Substitutions in a minibinder against acetaldehyde dehydrogenase

The target is acetaldehyde dehydrogenase from Burkholderiales.

Target sequence: MTSTREAVVATPHALRVIGELQQRHGALMFYQSHGCCDGSTPMCFVQGEMGLNASDVLLGQIGGVPFYASEAQAEYLQATQLVIDVGQGSLGTFSLEDADGLHFKALSRLWPEPEALPEAQPPRG

Starting binder: DEFERELRRDPDFLRRNPDRFGVRQAERLLERFVDNFAERNGASDEEVRRYRREADRLLERFKEVRRLQ

Modelled complex:
Amino acid sequence: MTSTREAVVATPHALRVIGELQQRHGALMFYQSHGCCDGSTPMCFVQGEMGLNASDVLLGQIGGVPFYASEAQAEYLQATQLVIDVGQGSLGTFSLEDADGLHFKALSRLWPEPEALPEAQPPRG
Amino acid sequence: DEFERELRRDPDFLRRNPDRFGVRQAERLLERFVDNFAERNGASDEEVRRYRREADRLLERFKEVRRLQ
Repeated sequence: MTSTREAVVATPHALRVIGELQQRHGALMFYQSHGCCDGSTPMCFVQGEMGLNASDVLLGQIGGVPFYASEAQAEYLQATQLVIDVGQGSLGTFSLEDADGLHFKALSRLWPEPEALPEAQPPRG
Repeated sequence: DEFERELRRDPDFLRRNPDRFGVRQAERLLERFVDNFAERNGASDEEVRRYRREADRLLERFKEVRRLQ
């Protein structure tokens, strides 16, 4: 019922790649570990392929795919919106898009209206 | 050489996250990594066998880290 600003969003290019991966692999998941400024690459797995622990946080969804992060990363990002894009070239990772010669990447940006930020509401299922 | 360099980047991810992957999941990820690298580089059957041996060694190191959990 209560809407919040999306903590994570995806570019049109990323949404297309996500859609292609969903058709190939089924349900997916994203995870971004703690890293400062330039160190953390979002990783895309088949849903459940990577386990989650109590410190992980659901930041939101992109293309209908849940996007998780470590608690430390979520706190680091609190004042920013995470934008997921796609770059050309394999980085040699376990991420599913690597097979297509691509890599997901993340950029942080300030939200347009920080003074009126609605916070996440208690879950209703 | 290039395979070993790339493999060492992702082993850090697995070792940094030992409680997030079971041994079977780690084995499947490594197999997928070998297959993707081999296809991307047009590897011969002999090179693929070498890559798999290297991946198997890394899996054994992961099992040691996982056992400490």

All structures and binding effects here are model predictions, and experiments might show otherwise.

Problem 1. True or false: the binder with Q25I and L29R is predicted to bind about as well as its parent, the best design so far (here, the starting binder)?

Solution. False; it is predicted to bind far worse. In the parent's second helix, Leu29 rests against target Phe45, Glu49 and Phe94, while Gln25 only grazes Glu49. The variant has no reliable pose. A charge beside those aromatic rings may be costly, though Q25I could contribute.

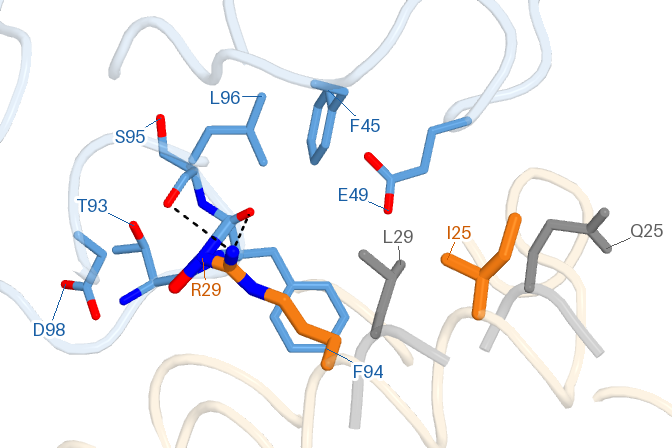
L29R and Q25I near target Phe45, Glu49 and Phe94, with old side chains gray, new ones orange and target residues blue. The close-ups each come from a single predicted structure, whose polar contacts are dashed; the text goes by what most predictions agree on, which may be fewer bonds.

Problem 2. Would F21L with R28V change predicted binding?

Solution. Yes, it becomes much weaker. The binder's loop residue Phe21 lies against target Phe45 and Met50, whereas Arg28 has no lasting contact. The variant's placement is uncertain, but leucine may be too small to replace the ring.

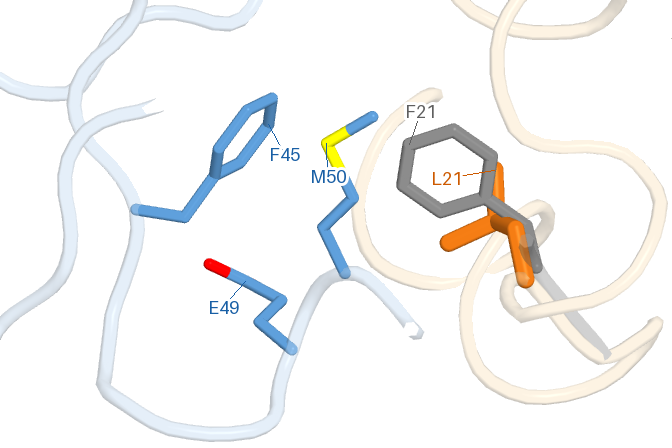
F21L, overlaid on the parent's pose, near target Phe45 and Met50.

Problem 3. Is the F13G, L29V variant predicted to be a stronger binder than the parent, or a weaker one?

Solution. A far weaker one, with no dependable pose. Phe13, in the binder's first helix, covers target Met43, Phe45 and Met50. Glycine removes that side chain and valine shortens position 29, probably leaving hydrophobic surface uncovered. Both also favor helices less.

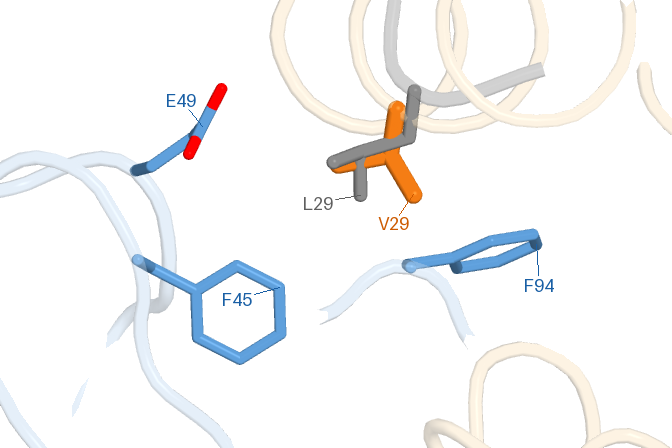
L29V near target Phe45, Glu49 and Phe94.

Problem 4. Does E6A with Q25F improve predicted affinity?

Solution. No, it is far poorer. Binder Glu6 and Gln25 merely brush target Gly92 and Glu49, respectively, and the variant cannot be placed reliably. Such light contacts do not explain the loss, although both hydrophobic replacements for Gln25 have now accompanied large drops.

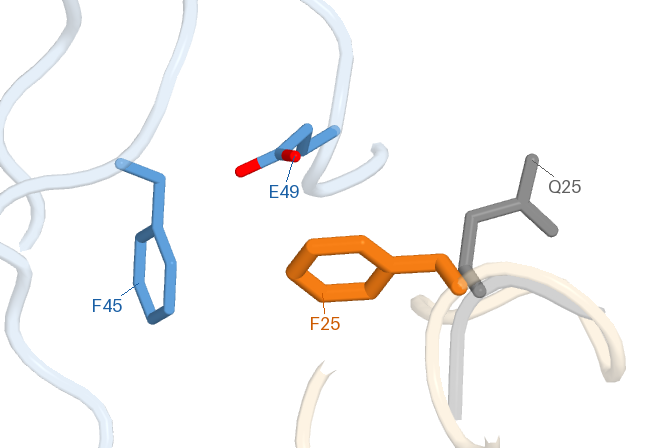
Q25F near target Phe45 and Glu49.

Problem 5. True or false: the D10W, R20S variant and the parent are predicted to bind about equally?

Solution. False; the variant is expected to bind far worse, and its pose is unresolved. Arg20, in the binder's loop, forms a salt bridge with target Asp56, hydrogen-bonds to Tyr31 and the Gly51 backbone, and leans on Met50. Serine lacks the reach and charge to do likewise. Tryptophan may also crowd target Thr93 and Phe94, where binder Asp10 sits.

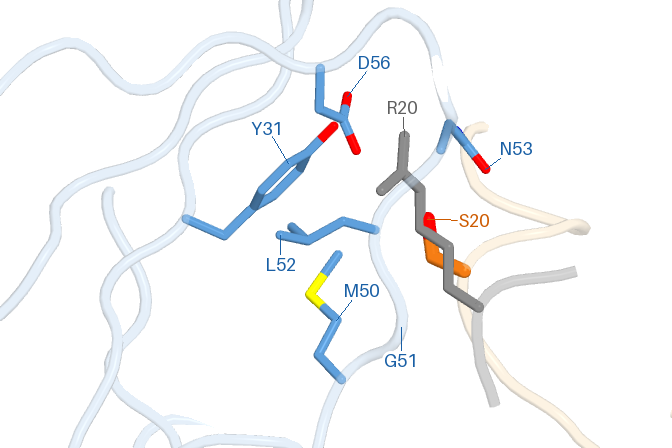
R20S near target Tyr31, Met50, Gly51 and Asp56.

Problem 6. Would E6R, R32E and F33L together alter predicted binding?

Solution. Yes, they weaken it. Binder Arg32 pairs with target Glu49, hydrogen-bonds to the Phe94 backbone and touches Leu96. Glu32 keeps none of this, and Leu29 also loses touch with Glu49. Since binder Leu33 still meets target Gly92 and Phe94, and Arg6 gains a hydrogen bond to target Ser90, the charge reversal is the likeliest cause.

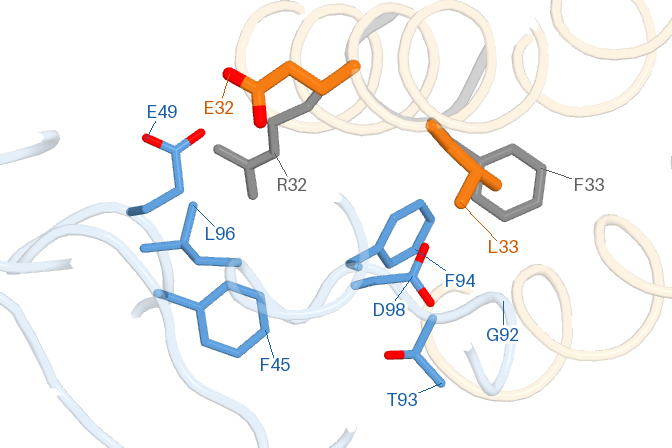
F33L and R32E near target Glu49, Gly92, Phe94 and Leu96.

Problem 7. Which better describes the R20H, L29M variant in prediction: stronger than the parent, or weaker?

Solution. Weaker, with no trustworthy pose. Histidine is shorter than arginine and mostly neutral, so it probably cannot keep the salt bridge to target Asp56. Methionine stays hydrophobic but may fit differently against target Phe45 and Phe94.

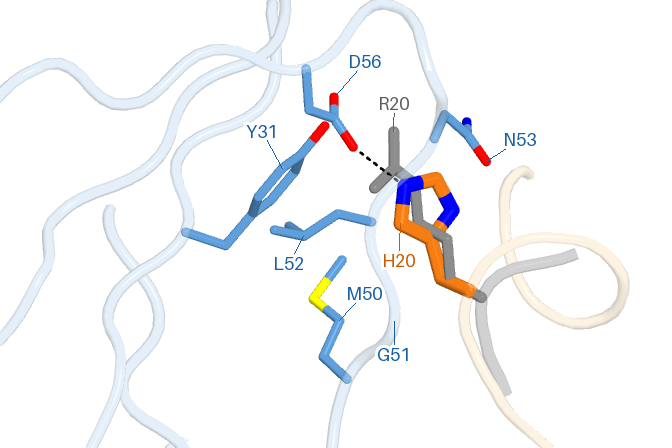
R20H near target Tyr31, Gly51 and Asp56.

Problem 8. Do E6L, D19G and E31R give better predicted affinity?

Solution. No, it is about equal, and the parent stays. Binder Leu6 skims target Leu91 and Gly92, Gly19 gives up a faint contact with target Asn53, and position 31 remains unengaged. Binder Gln25 takes over from Leu29 against target Glu49. The substituted positions appear peripheral.

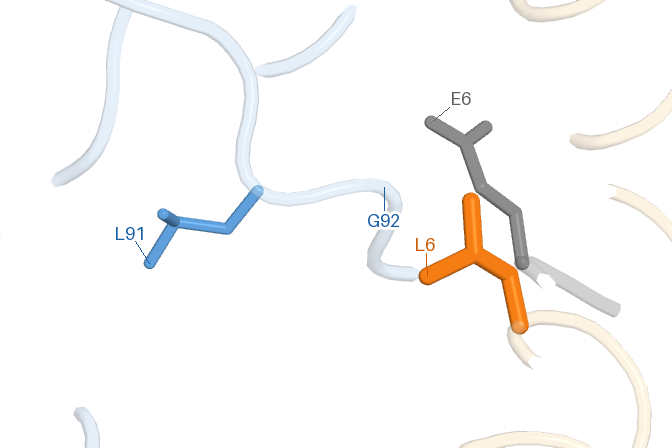
E6L near target Leu91 and Gly92.

Problem 9. True or false: the D10M, R16N, F33Q variant is predicted to match the parent?

Solution. True, roughly, so it is not carried forward. Like Asp10, binder Met10 lies against target Thr93 and Phe94, but it loses the hydrogen bond to the Phe94 backbone. Binder Gln33 still touches Phe94 and adds a hydrogen bond to the target's Gly92 backbone, while Phe13 gains contact with Phe94. Position 16 stays uninvolved. Gains and losses may cancel.

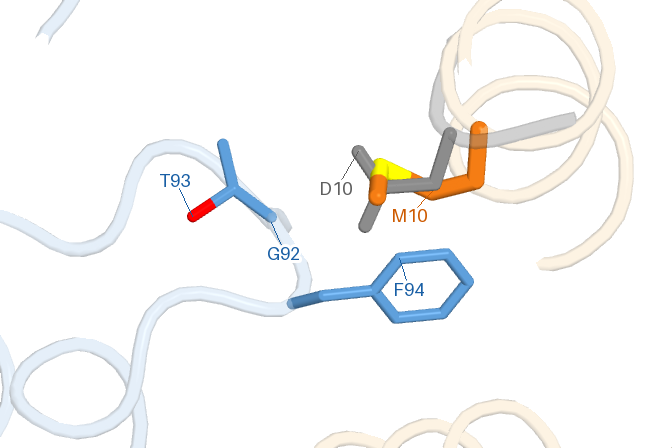
D10M near target Gly92, Thr93 and Phe94.

Problem 10. Would L14Y with F21L make any difference to predicted binding?

Solution. Yes, it is far weaker, and no clear pose emerges. Binder Leu14 sits against target Phe94, where tyrosine may be too bulky. F21L also features in the second trial's large drop, which adds suspicion without isolating it.

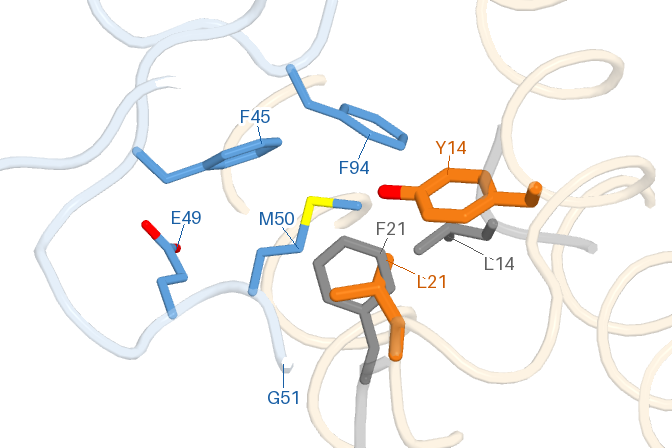
F21L and L14Y near target Phe45, Met50 and Phe94.

Problem 11. Is the R9G, D10N, G22S variant expected to be stronger than the parent, or weaker?

Solution. Neither; it is about equivalent, and the parent stays. Binder Arg9's hydrogen bond to the target's Leu91 backbone disappears. Asn10 bonds to the backbone of target Gly92, where Asp10 used Phe94, and Ser22 makes no stable contact. Binder Phe13 and Arg20 pick up target Phe94 and Asn53, respectively, while Phe21 leaves Phe45. Arg9 seems dispensable in this combination.

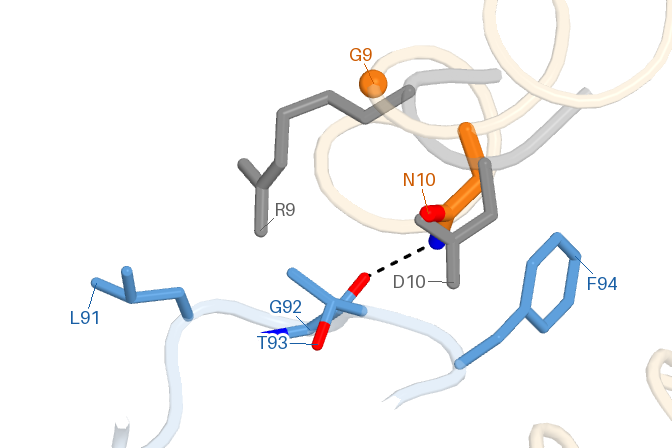
D10N and R9G near target Leu91, Gly92, Thr93 and Phe94.

Problem 12. Does R9K with R32L raise predicted affinity?

Solution. No, it is poorer, and the pose is uncertain. Leucine cannot reproduce binder Arg32's salt bridge to target Glu49 or its hydrogen bond to the Phe94 backbone. Because position 9 has tolerated even glycine, R32L is the more plausible cause.

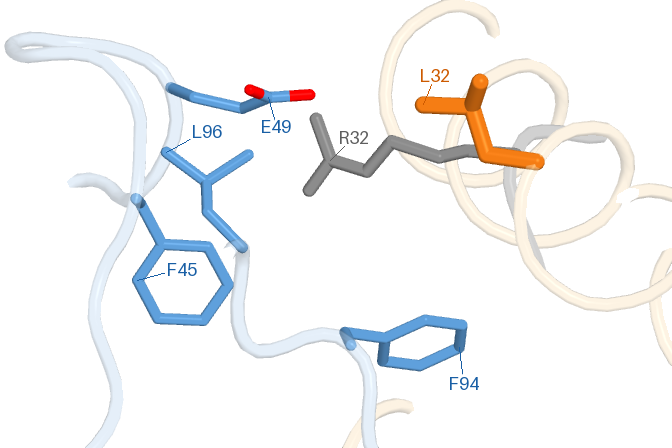
R32L near target Glu49, Phe94 and Leu96.

Problem 13. True or false: the E39R, L58E variant is predicted to bind about as well as the parent?

Solution. False; it is predicted to bind better and becomes the parent. Binder Glu39 has no steady partner, but Arg39 donates a hydrogen bond to the target's Ala99 backbone. Positive charge may also suit nearby target Asp98. Position 58, in the third helix, stays off the interface but could matter indirectly. Binder Phe13 gains target Phe94, while Asp10 loses both Thr93 and Phe94.

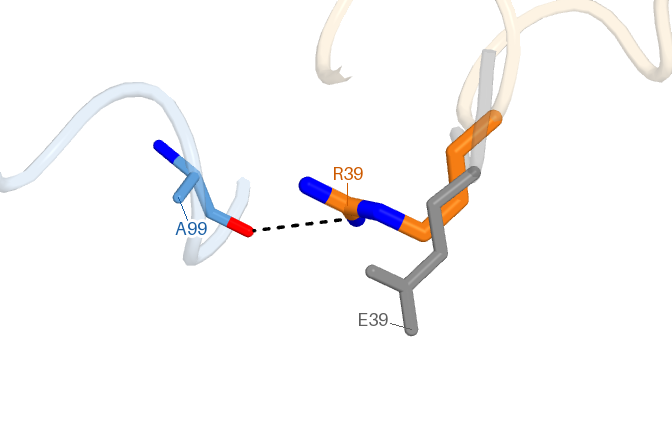
E39R near target Ala99.

Problem 14. Would F21L, N36F and R39L shift predicted binding from that of the new parent?

Solution. Yes, it becomes much weaker, without a credible pose. Leucine cannot supply binder Arg39's hydrogen bond, and phenylalanine may crowd target Ala99, which Asn36 touches. F21L again removes the ring against target Met50, so the cause cannot be singled out.

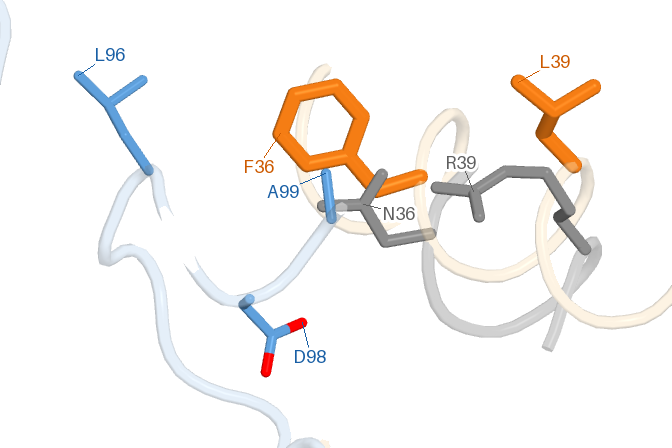
N36F and R39L near target Leu96, Asp98 and Ala99.

Problem 15. Do predictions make the R9Y, R20E variant a stronger binder than the parent, or a weaker one?

Solution. A much weaker one, with no settled pose. Glutamate replaces binder Arg20's attraction to target Asp56 with probable repulsion. Tyrosine may also disturb position 9's contact with target Leu91.

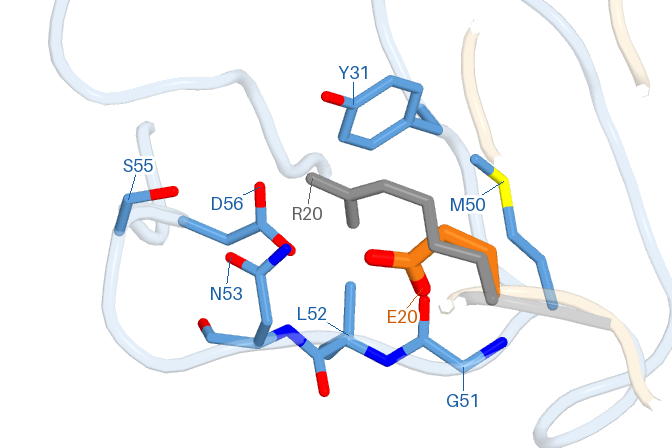
R20E, overlaid on the parent's pose, near target Tyr31, Gly51 and Asp56.

Problem 16. Do E6L, P11A and G22S improve predicted affinity?

Solution. Yes, greatly, and all three are kept. Binder Leu6 only grazes target Leu91 and Gly92, which Glu6 rests against, and positions 11 and 22 stay unengaged. Arg9 gains a hydrogen bond to the target's Gly92 backbone and Asp10 regains target Phe94, while binder Phe13, Leu29 and Phe33 lose target Phe45, Glu49 and Thr93, respectively. These shifts hardly explain the gain. Replacing proline may steady the first helix, and the other substitutions appeared earlier in neutral trials, but P11A is never tested alone.

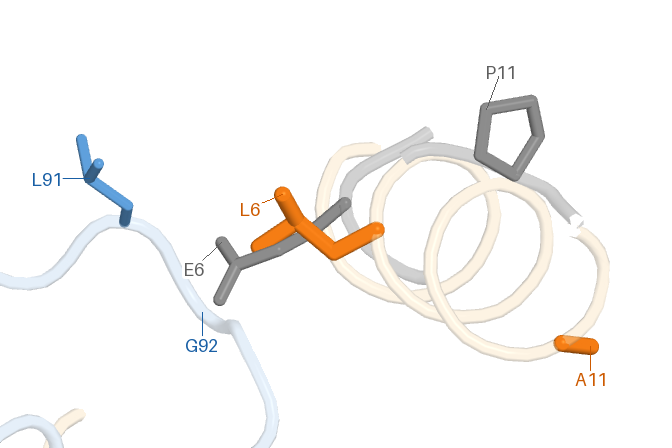
E6L and P11A, with target Leu91 and Gly92.

The best design carries E6L, P11A, G22S, E39R and L58E. It has a confidently modelled interface and is predicted to bind far better than the starting binder.

Final binder: DEFERLLRRDADFLRRNPDRFSVRQAERLLERFVDNFARRNGASDEEVRRYRREADRELERFKEVRRLQ

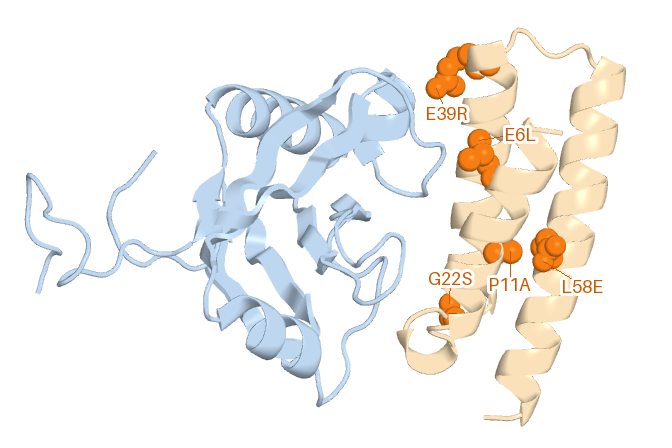
The final complex, with the target pale blue, the binder pale orange and side chains that differ from the start as orange spheres.

What does this target want? Every trial combines substitutions, so individual preferences are inferred. The predictions favor covering target Met43, Phe45, Met50 and Phe94 with the binder's hydrophobic Phe13, Leu14, Phe21 and Leu29. Around that patch they favor arginines facing acidic target residues: Arg20 to Asp56 and Arg32 to Glu49. Binder Arg40, never varied, likewise pairs with Asp98. Arg39 and Ala11 accompany the gains, though neither has a steady contact in the final model.

Binder positions 9, 10 and 33 accept some quite different side chains. The predictions discourage shortening, neutralizing or reversing the charge of Arg20 and Arg32, shrinking Phe13 or Phe21, replacing Leu29, and putting large hydrophobic groups in place of Gln25.